The target was a Knr4/Smi1-like domain-containing protein from Pseudomonadota.

Target sequence: MEAAEAELGRTLPKSFVAWLLLNNGRSLGALVVFPVFDARNPRKTWDSIVRHVNEDWRAWRDTLAEAPVDLSGLLPFAEFGTGDYYCFDYRRLGVTGEPVVVRWSHETGETVHVAEDFAAFLAIRDRVAG

Starting minibinder sequence: MSEEEEEKELEKFMRAIMDPNISLEDLEKILRRLLRFLRKQKRQGLKNKKLYRKALRLFLMAKNKFRKYAPDEFFDFFAELFNQ

A model of the two together, with the target as the first chain:
Amino acid sequence: MEAAEAELGRTLPKSFVAWLLLNNGRSLGALVVFPVFDARNPRKTWDSIVRHVNEDWRAWRDTLAEAPVDLSGLLPFAEFGTGDYYCFDYRRLGVTGEPVVVRWSHETGETVHVAEDFAAFLAIRDRVAG
Amino acid sequence: MSEEEEEKELEKFMRAIMDPNISLEDLEKILRRLLRFLRKQKRQGLKNKKLYRKALRLFLMAKNKFRKYAPDEFFDFFAELFNQ
């Protein structure tokens, strides 16, 4: 966790860290949740948050370099194969003091509010009638 | 290669990626071709951003399909792919 936070220049939300301690490298159905790289399990953690920030998400952002969109508070943590990303938005903190979750559009660079924090995001994703 | 020919090639890749019976070998070839294409477009200044974004979507789709098809090979292939 500490190495990734140092590279990112920000702390990860506590609820997300708690989830990663049990689930690092796991997906949620079609949703690919980015792990923190762990050299003890490189096969499951290579495609990390840091890699996405520096590579895949950076490539999308490069197509939008001229758009007047403020991306300064966003940290992508998941994607679902369309080019759009779920991001923590550190410009807005929920009731728990953690950043809210937004969906970032690869087409426009704009965001749509999704949840008050990561824990609320998981509750939405897990609300499937059994 | 003209923009028209490049669009046709990307459409071929899309059909192949969408094929549920695509071989891992063919998926690997498509991923290598897409990465070369993306790097070429960036070196040339991203003059056709729509085409670049289409190729990015296809690369992501193929990457996710590879992860599902061959999770044990994912690290070795992608680490090698990006290391060249």
């Amino acid at each position: 966790m500490e190495a990734a936070e140092a590279e990112l220049g920000r702390t990860l939300p506590k609820s997300f860290v708690a989830w990663l301690l049990l689930n690092n490298g796991r997906s949620l159905g079609a949703l690919v949740v980015f792990p923190v790289f762990d050299a003890r399990n490189p096969r499951k953690t290579w495609d990390s948050i840091v890699r996405h920030v520096n590579e895949d998400w950076r490539a999308w952002r490069d197509t939008l370099a001229e758009a007047p969109v403020d991306l300064s508070g966003l940290l992508p943590f998941a994607e679902f194969g369309t080019g759009d990303y779920y991001c923590f938005d550190y410009r807005r903190l929920g009731v728990t003091g953690e950043p809210v979750v937004v969906r970032w559009s690869h087409e426009t660079g704009e965001t749509v509010h999704v949840a008050e924090d990561f824990a609320a995001f998981l509750a939405i994703r897990d609300r499937v009638a059994g | 290669m003209s923009e028209e020919e490049e669009e046709k090639e990307l459409e071929k890749f899309m059909r192949a990626i969408m094929d549920p019976n695509i071989s891992l070998e063919d998926l690997e070839k498509i991923l290598r071709r897409l990465l070369r294409f993306l790097r070429k477009q960036k070196r040339q200044g991203l003059k056709n951003k729509k085409l670049y974004r289409k190729a990015l979507r296809l690369f992501l789709m193929a990457k996710n399909k590879f992860r599902k098809y061959a999770p044990d090979e994912f690290f070795d292939f992608f680490a090698e792919l990006f290391n060249q």

All structures and binding outcomes below were computed, and none was measured.

## Round 1

Relative to the starting design, R67Y, F75Y and A79L made the predicted interaction weaker. The variant could not be placed reliably on the target. In helix 3, R67 had formed a salt bridge with target D47, which a neutral tyrosine cannot do, though the helix 4 substitutions may also have contributed. The starting design stayed as the template for further substitutions.

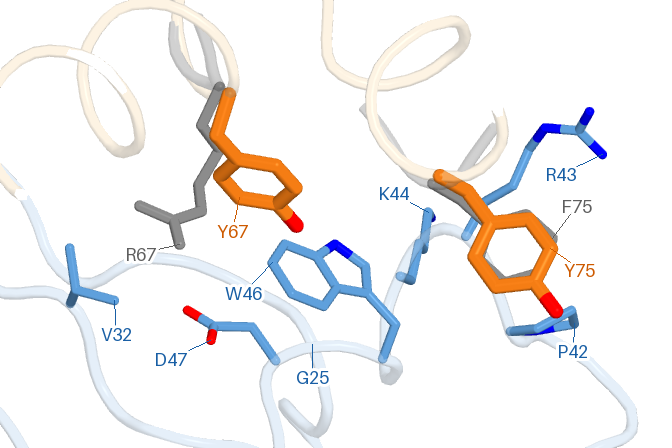
F75Y and R67Y near target P42, R43, W46 and D47, with old side chains gray, new ones orange and target residues blue. Throughout, dashed lines are the polar contacts of just the one model drawn; only those that persist from model to model count as bonds in the text.

## Round 2

K42H and F78T weakened predicted binding and left the binding position uncertain. K42, in helix 2, had paired with target D62, and F78, in helix 4, had rested against target W46. Histidine is mostly uncharged and threonine offers little surface to an indole ring, so either could have been costly.

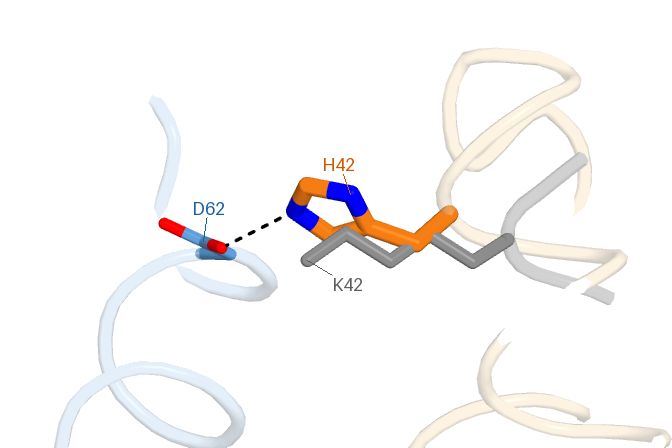
K42H beside target D62.

## Round 3

By the model's reckoning, the R53L and R67S variant was a far weaker binder than the template, and no dependable complex emerged. R53 had lain along target W60 and T63 from helix 3. Leucine has less reach, and serine gave up the charge that position 67 had presented to target D47.

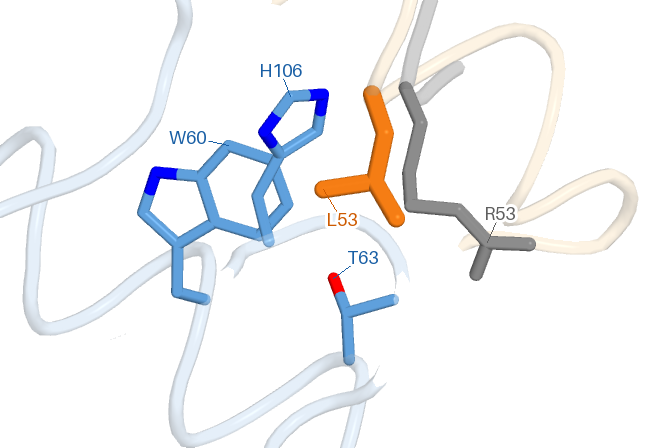
R53L with target W60, T63 and H106.

## Round 4

With R53I and F78M, the binder's predicted hold loosened greatly, again without a reliable placement. Both new side chains are hydrophobic, but neither has the flat group that arginine or phenylalanine can lay against a tryptophan, here target W60 and W46 respectively. Shape may have mattered more than hydrophobicity.

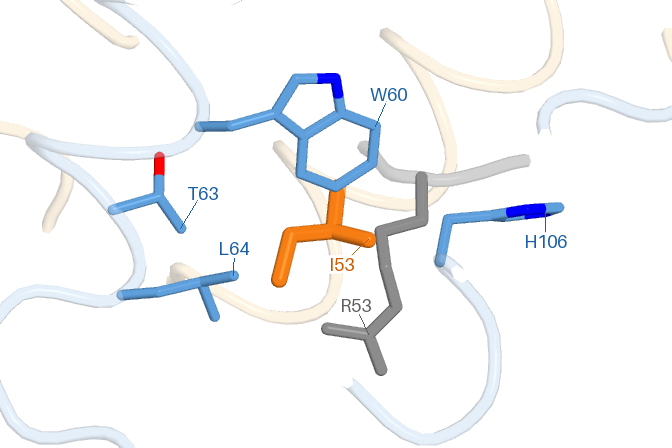
R53I with target W60, T63, L64 and H106.

## Round 5

The D76W and F78W variant was predicted to bind worse, and its position was unresolved. D76W removed the acid that had paired with target R43, while F78W enlarged the ring next to target W46. Lost charge or crowding could have been responsible. The starting design remained the template.

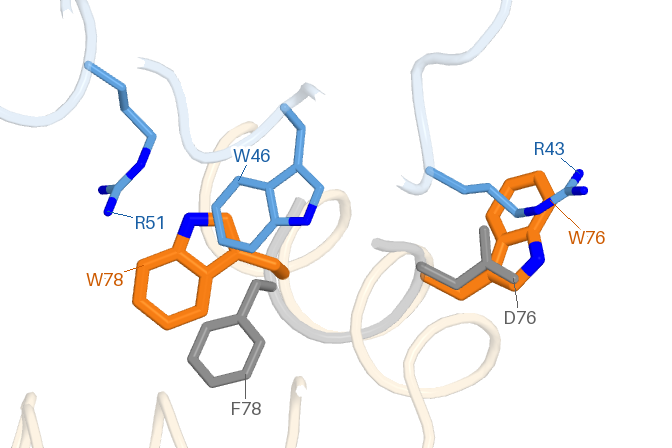
F78W and D76W near target R43, W46 and R51.

## Round 6

Relative to the template, M1P, F75Y and F82Y strengthened the predicted interaction. Y82, in helix 4, kept its contact with target W46, reached E55 and hydrogen-bonded to D56. Y75 sat against target P42, R43 and W46 as phenylalanine had, and position 1 stayed clear of the interface. Binder R53 also gained a hydrogen bond to the target backbone at H106.

The hydroxyl of Y82 was a plausible source of the gain, since it added a polar link without sacrificing the ring, but it was not tested alone. All three substitutions entered the template.

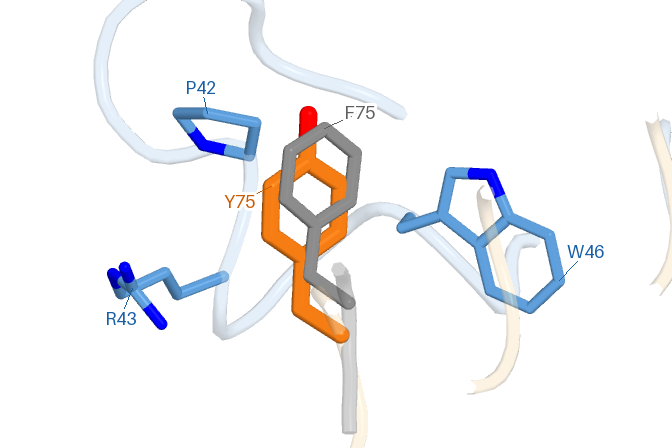
F75Y against target P42, R43 and W46.

## Round 7

On this prediction, Y52F and F74W made binding weaker. In helix 3, F52 added target A59 to its existing contact with T63. In helix 4, however, W74 lost the contacts that phenylalanine had made with target W46 and D47, perhaps because the larger ring did not fit. Binder K42 and L46 also parted from target D62, and new contacts from binder N64 and Y75 evidently did not compensate.

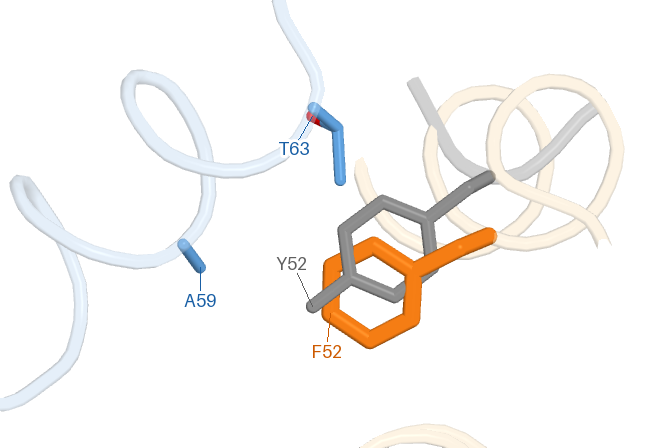
Y52F beside target A59 and T63.

## Round 8

The model rated the L60F, R67F and Y75L variant a far weaker binder and could not dock it convincingly. L60 had made no consistent contact in this template, but R67 had touched target V32 and paired with D47, and Y75 had covered target P42, R43 and W46. Losing both a charge and a well-placed ring probably contributed.

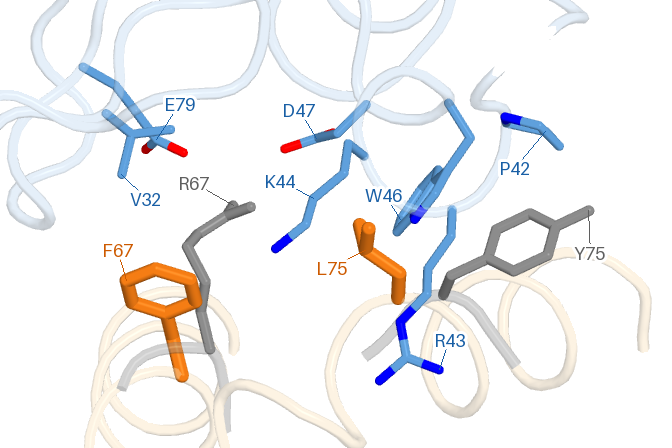
Y75L and R67F near target V32, P42, R43, W46 and D47.

## Round 9

With R57K and A79Q, the predicted hold was essentially unchanged. K57, in helix 3, stayed against target W60 and still touched H106, though without arginine's hydrogen bond. Q79 met target W46 as alanine had. Both positions appeared to have some tolerance, but the substitutions were not kept.

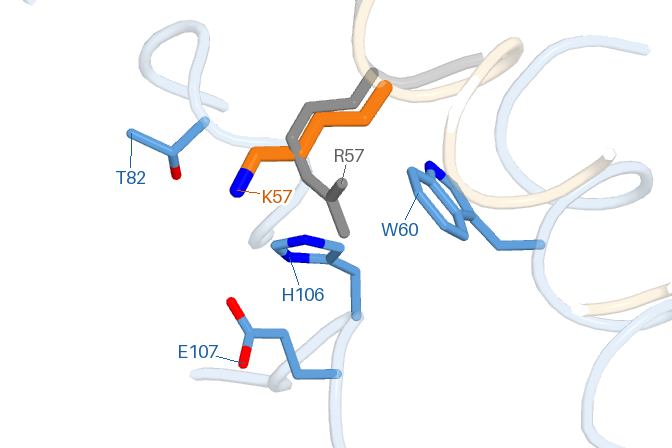
R57K with target W60, T82, H106 and E107.

## Round 10

The K49R and L56Q variant was expected to bind the target worse. Position 49 only grazed the target with either side chain. L56 had lain against target A59 and W60, whereas Q56 kept only W60, and binder R53 lost its hydrogen bond to the target H106 backbone. A polar amide probably suited this nonpolar patch less well than leucine.

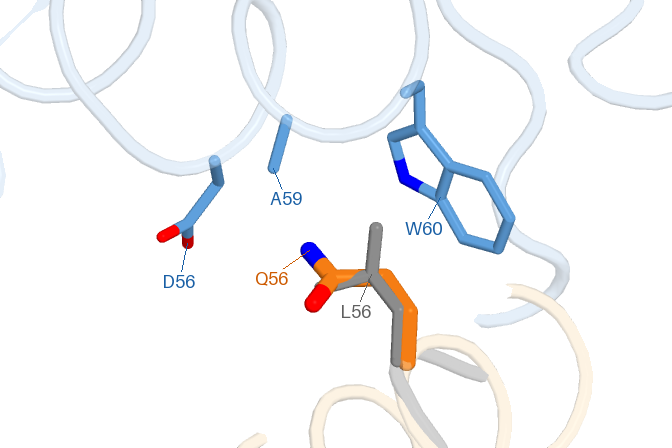
L56Q with target D56, A59 and W60.

## Round 11

Compared with the template, K42N, F74A and A79D weakened the predicted interaction. N42 lost the salt bridge to target D62, A74 only brushed target W46, and D79 made no consistent contact. Binder Y82 also came away from W46. Although binder R67 now reached that tryptophan, stripping nonpolar cover from it probably added to the cost of the missing salt bridge.

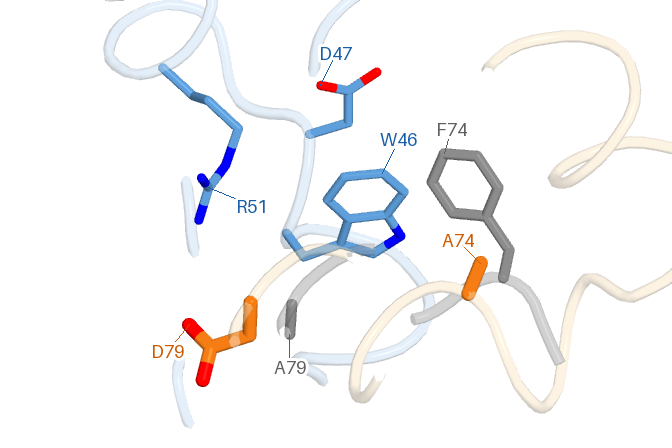
F74A and A79D near target W46, D47 and R51.

## Round 12

N64Y and K68Q, both in helix 3, made predicted binding stronger. N64 had hydrogen-bonded to target E79. Y64 instead laid its ring against target V32, F80 and G81 and hydrogen-bonded to the backbone of A30, while Q68 made only a glancing contact with V32. Tyrosine seemed the likelier contributor, as it could both cover these nonpolar loop residues and satisfy a backbone group. Both substitutions were carried forward.

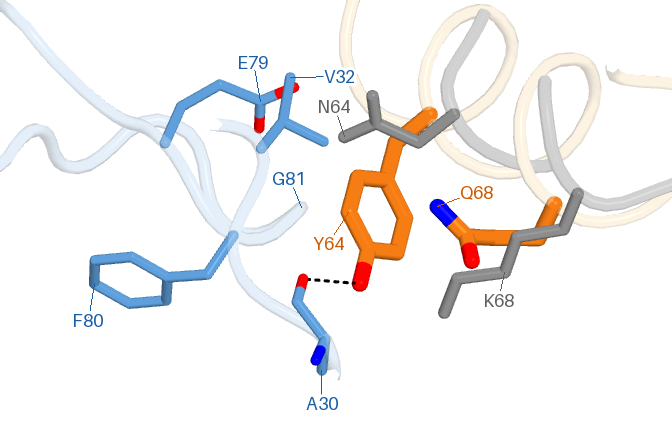
N64Y and K68Q with target A30, V32, E79, F80 and G81.

## Round 13

By the model's estimate, the R53Y and Y64S variant was a far weaker binder than the template. S64 retained only target G81, losing V32, F80 and the bond to A30. Y53 touched target W60, T63 and H106 but lacked arginine's hydrogen bonds to the latter two. A new salt bridge from binder R57 to target E107 apparently could not offset these losses.

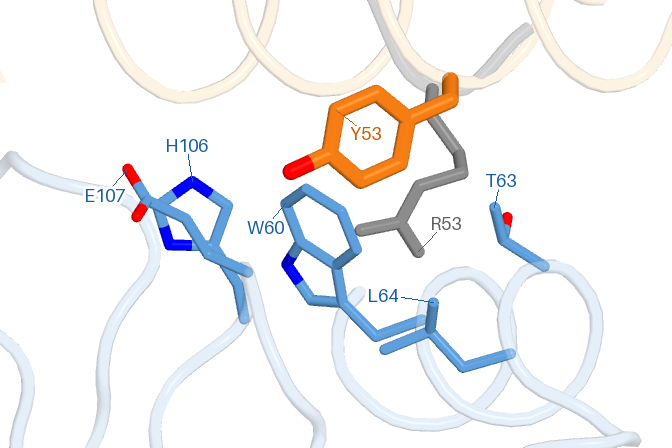
R53Y with target W60, T63, L64, H106 and E107.

## Round 14

With R53H, M61S and A79W, the modelled hold loosened greatly. H53 preserved arginine's contacts except the hydrogen bond to target T63, S61 bonded to the target G81 backbone, and W79 still met target W46. The larger changes lay elsewhere: binder R57, L60 and D72 lost contacts with target H106, D56 and R43 respectively, and binder K63 came close to the like-charged target R51. The bulky W79 may have shifted the binder, but its effect was not isolated.

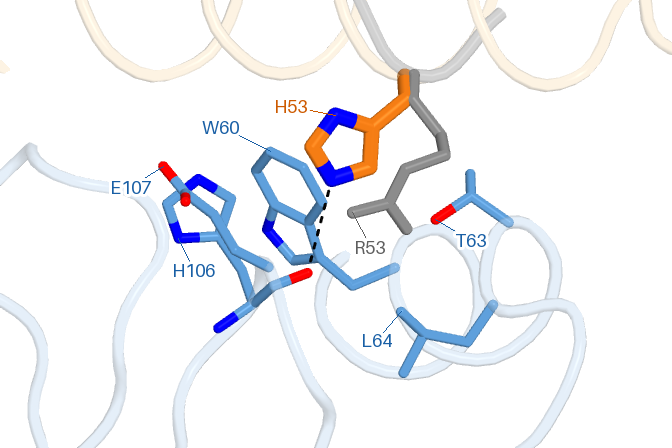
R53H with target W60, T63, L64, H106 and E107.

## Round 15

The D72W and F78N variant was predicted to bind worse. W72 kept the hydrogen bond to target R43, which used the binder's backbone. N78 stayed by target W46 and bonded to D47, but binder K63 lost its salt bridge to D47, and binder F74 left both residues. The new polar bond seemed a poor trade for the arrangement around the phenylalanine.

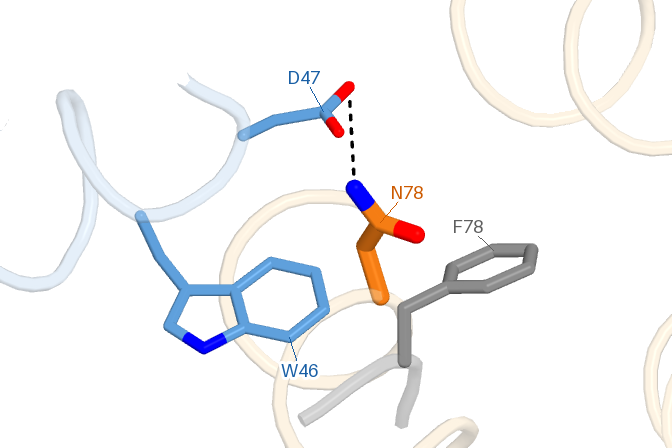
F78N beside target W46 and D47.

## Round 16

Relative to the template, Y52F and A79V made the predicted interaction stronger. F52 touched target A59 as well as T63, and V79 offered target W46 a somewhat larger nonpolar side chain. Closer hydrophobic fit may explain the gain, which came even though binder R53 lost its hydrogen bonds. Y52F had made the same contacts in round 7, suggesting that F74W caused that earlier loss. Both substitutions joined the template.

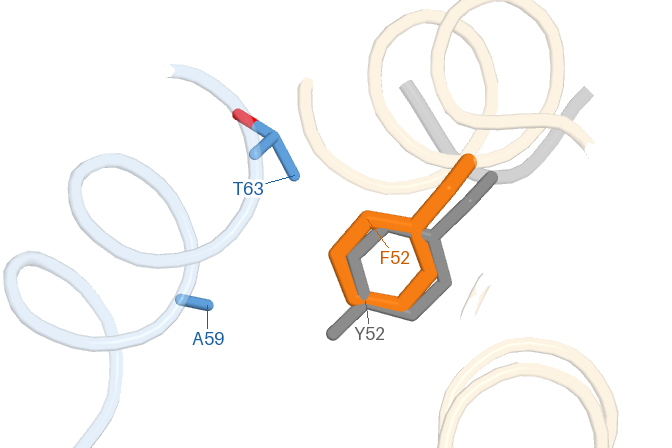
Y52F against target A59 and T63.

## Round 17

On this prediction, R53A and R67Q weakened binding. A53 was too short to do more than skim target W60 and T63. Q67 kept target V32 but lost the salt bridge to D47, and binder K42 lost its pairing with target D62. Reach at position 53 and charge at 67 probably both mattered.

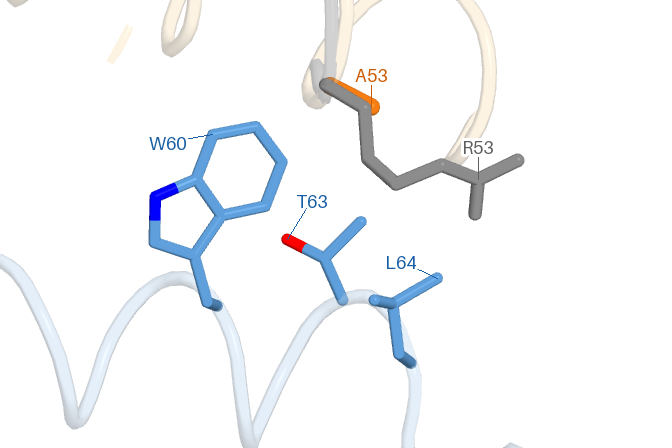
R53A with target W60, T63 and L64.

## Round 18

The model judged the F52L and M61L variant a weaker binder than the template. L52 kept target T63 but no longer reached A59, and binder K49 came away from T63. Position 61 only grazed target G81 before and after, so the missing ring at 52 was the likelier cause.

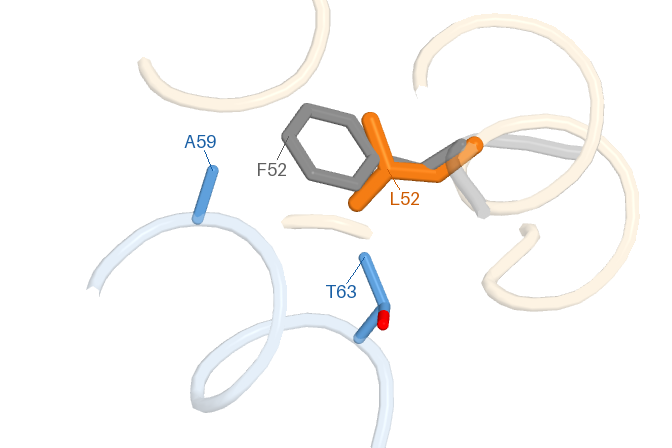
F52L beside target A59 and T63.

## The resulting design

The best design came from round 16 and carried M1P, Y52F, N64Y, K68Q, F75Y, A79V and F82Y. It was predicted to bind far better than the starting design, with a confidently modelled interface.

Final sequence: PSEEEEEKELEKFMRAIMDPNISLEDLEKILRRLLRFLRKQKRQGLKNKKLFRKALRLFLMAKYKFRQYAPDEFYDFFVELYNQ

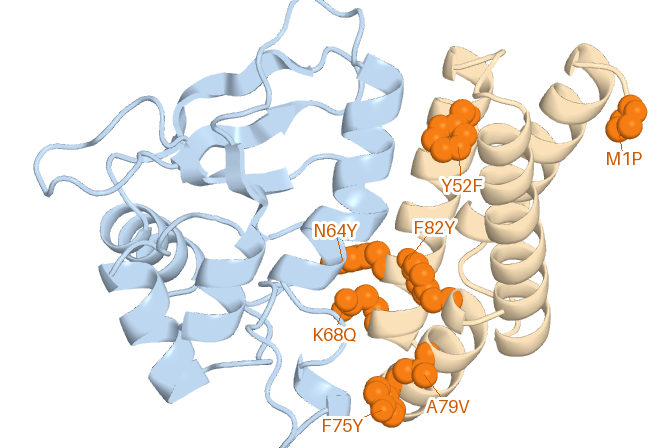
The final complex, with the target pale blue, the binder pale orange and side chains that differ from the start as orange spheres.

## What the predictions favored

Substitutions were always tested in groups, so preferences at single positions remain inferences.

Around target W46, the predictions favored a nonpolar, largely aromatic face on binder helix 4: phenylalanine at 74 and 78, tyrosine at 75, a compact valine at 79, and tyrosine at 82, which also bonded to target D56. Along helix 3, they favored F52, L56 and the long side chain of R53 over target A59, W60 and T63, with Y64 covering the target loops at V32, F80 and G81.

The favored designs also matched the target's charges, with binder K42 opposite D62, K63 opposite D47 and D56, R67 opposite D47, and D76 opposite R43.

Every variant that replaced K42, R53, R67, F74 or F78 was predicted to bind worse. The predictions also argued against small or polar residues at 56 and 64, aspartate at 79, and added bulk for its own sake, since every variant that introduced a tryptophan into helix 4 fell behind its template.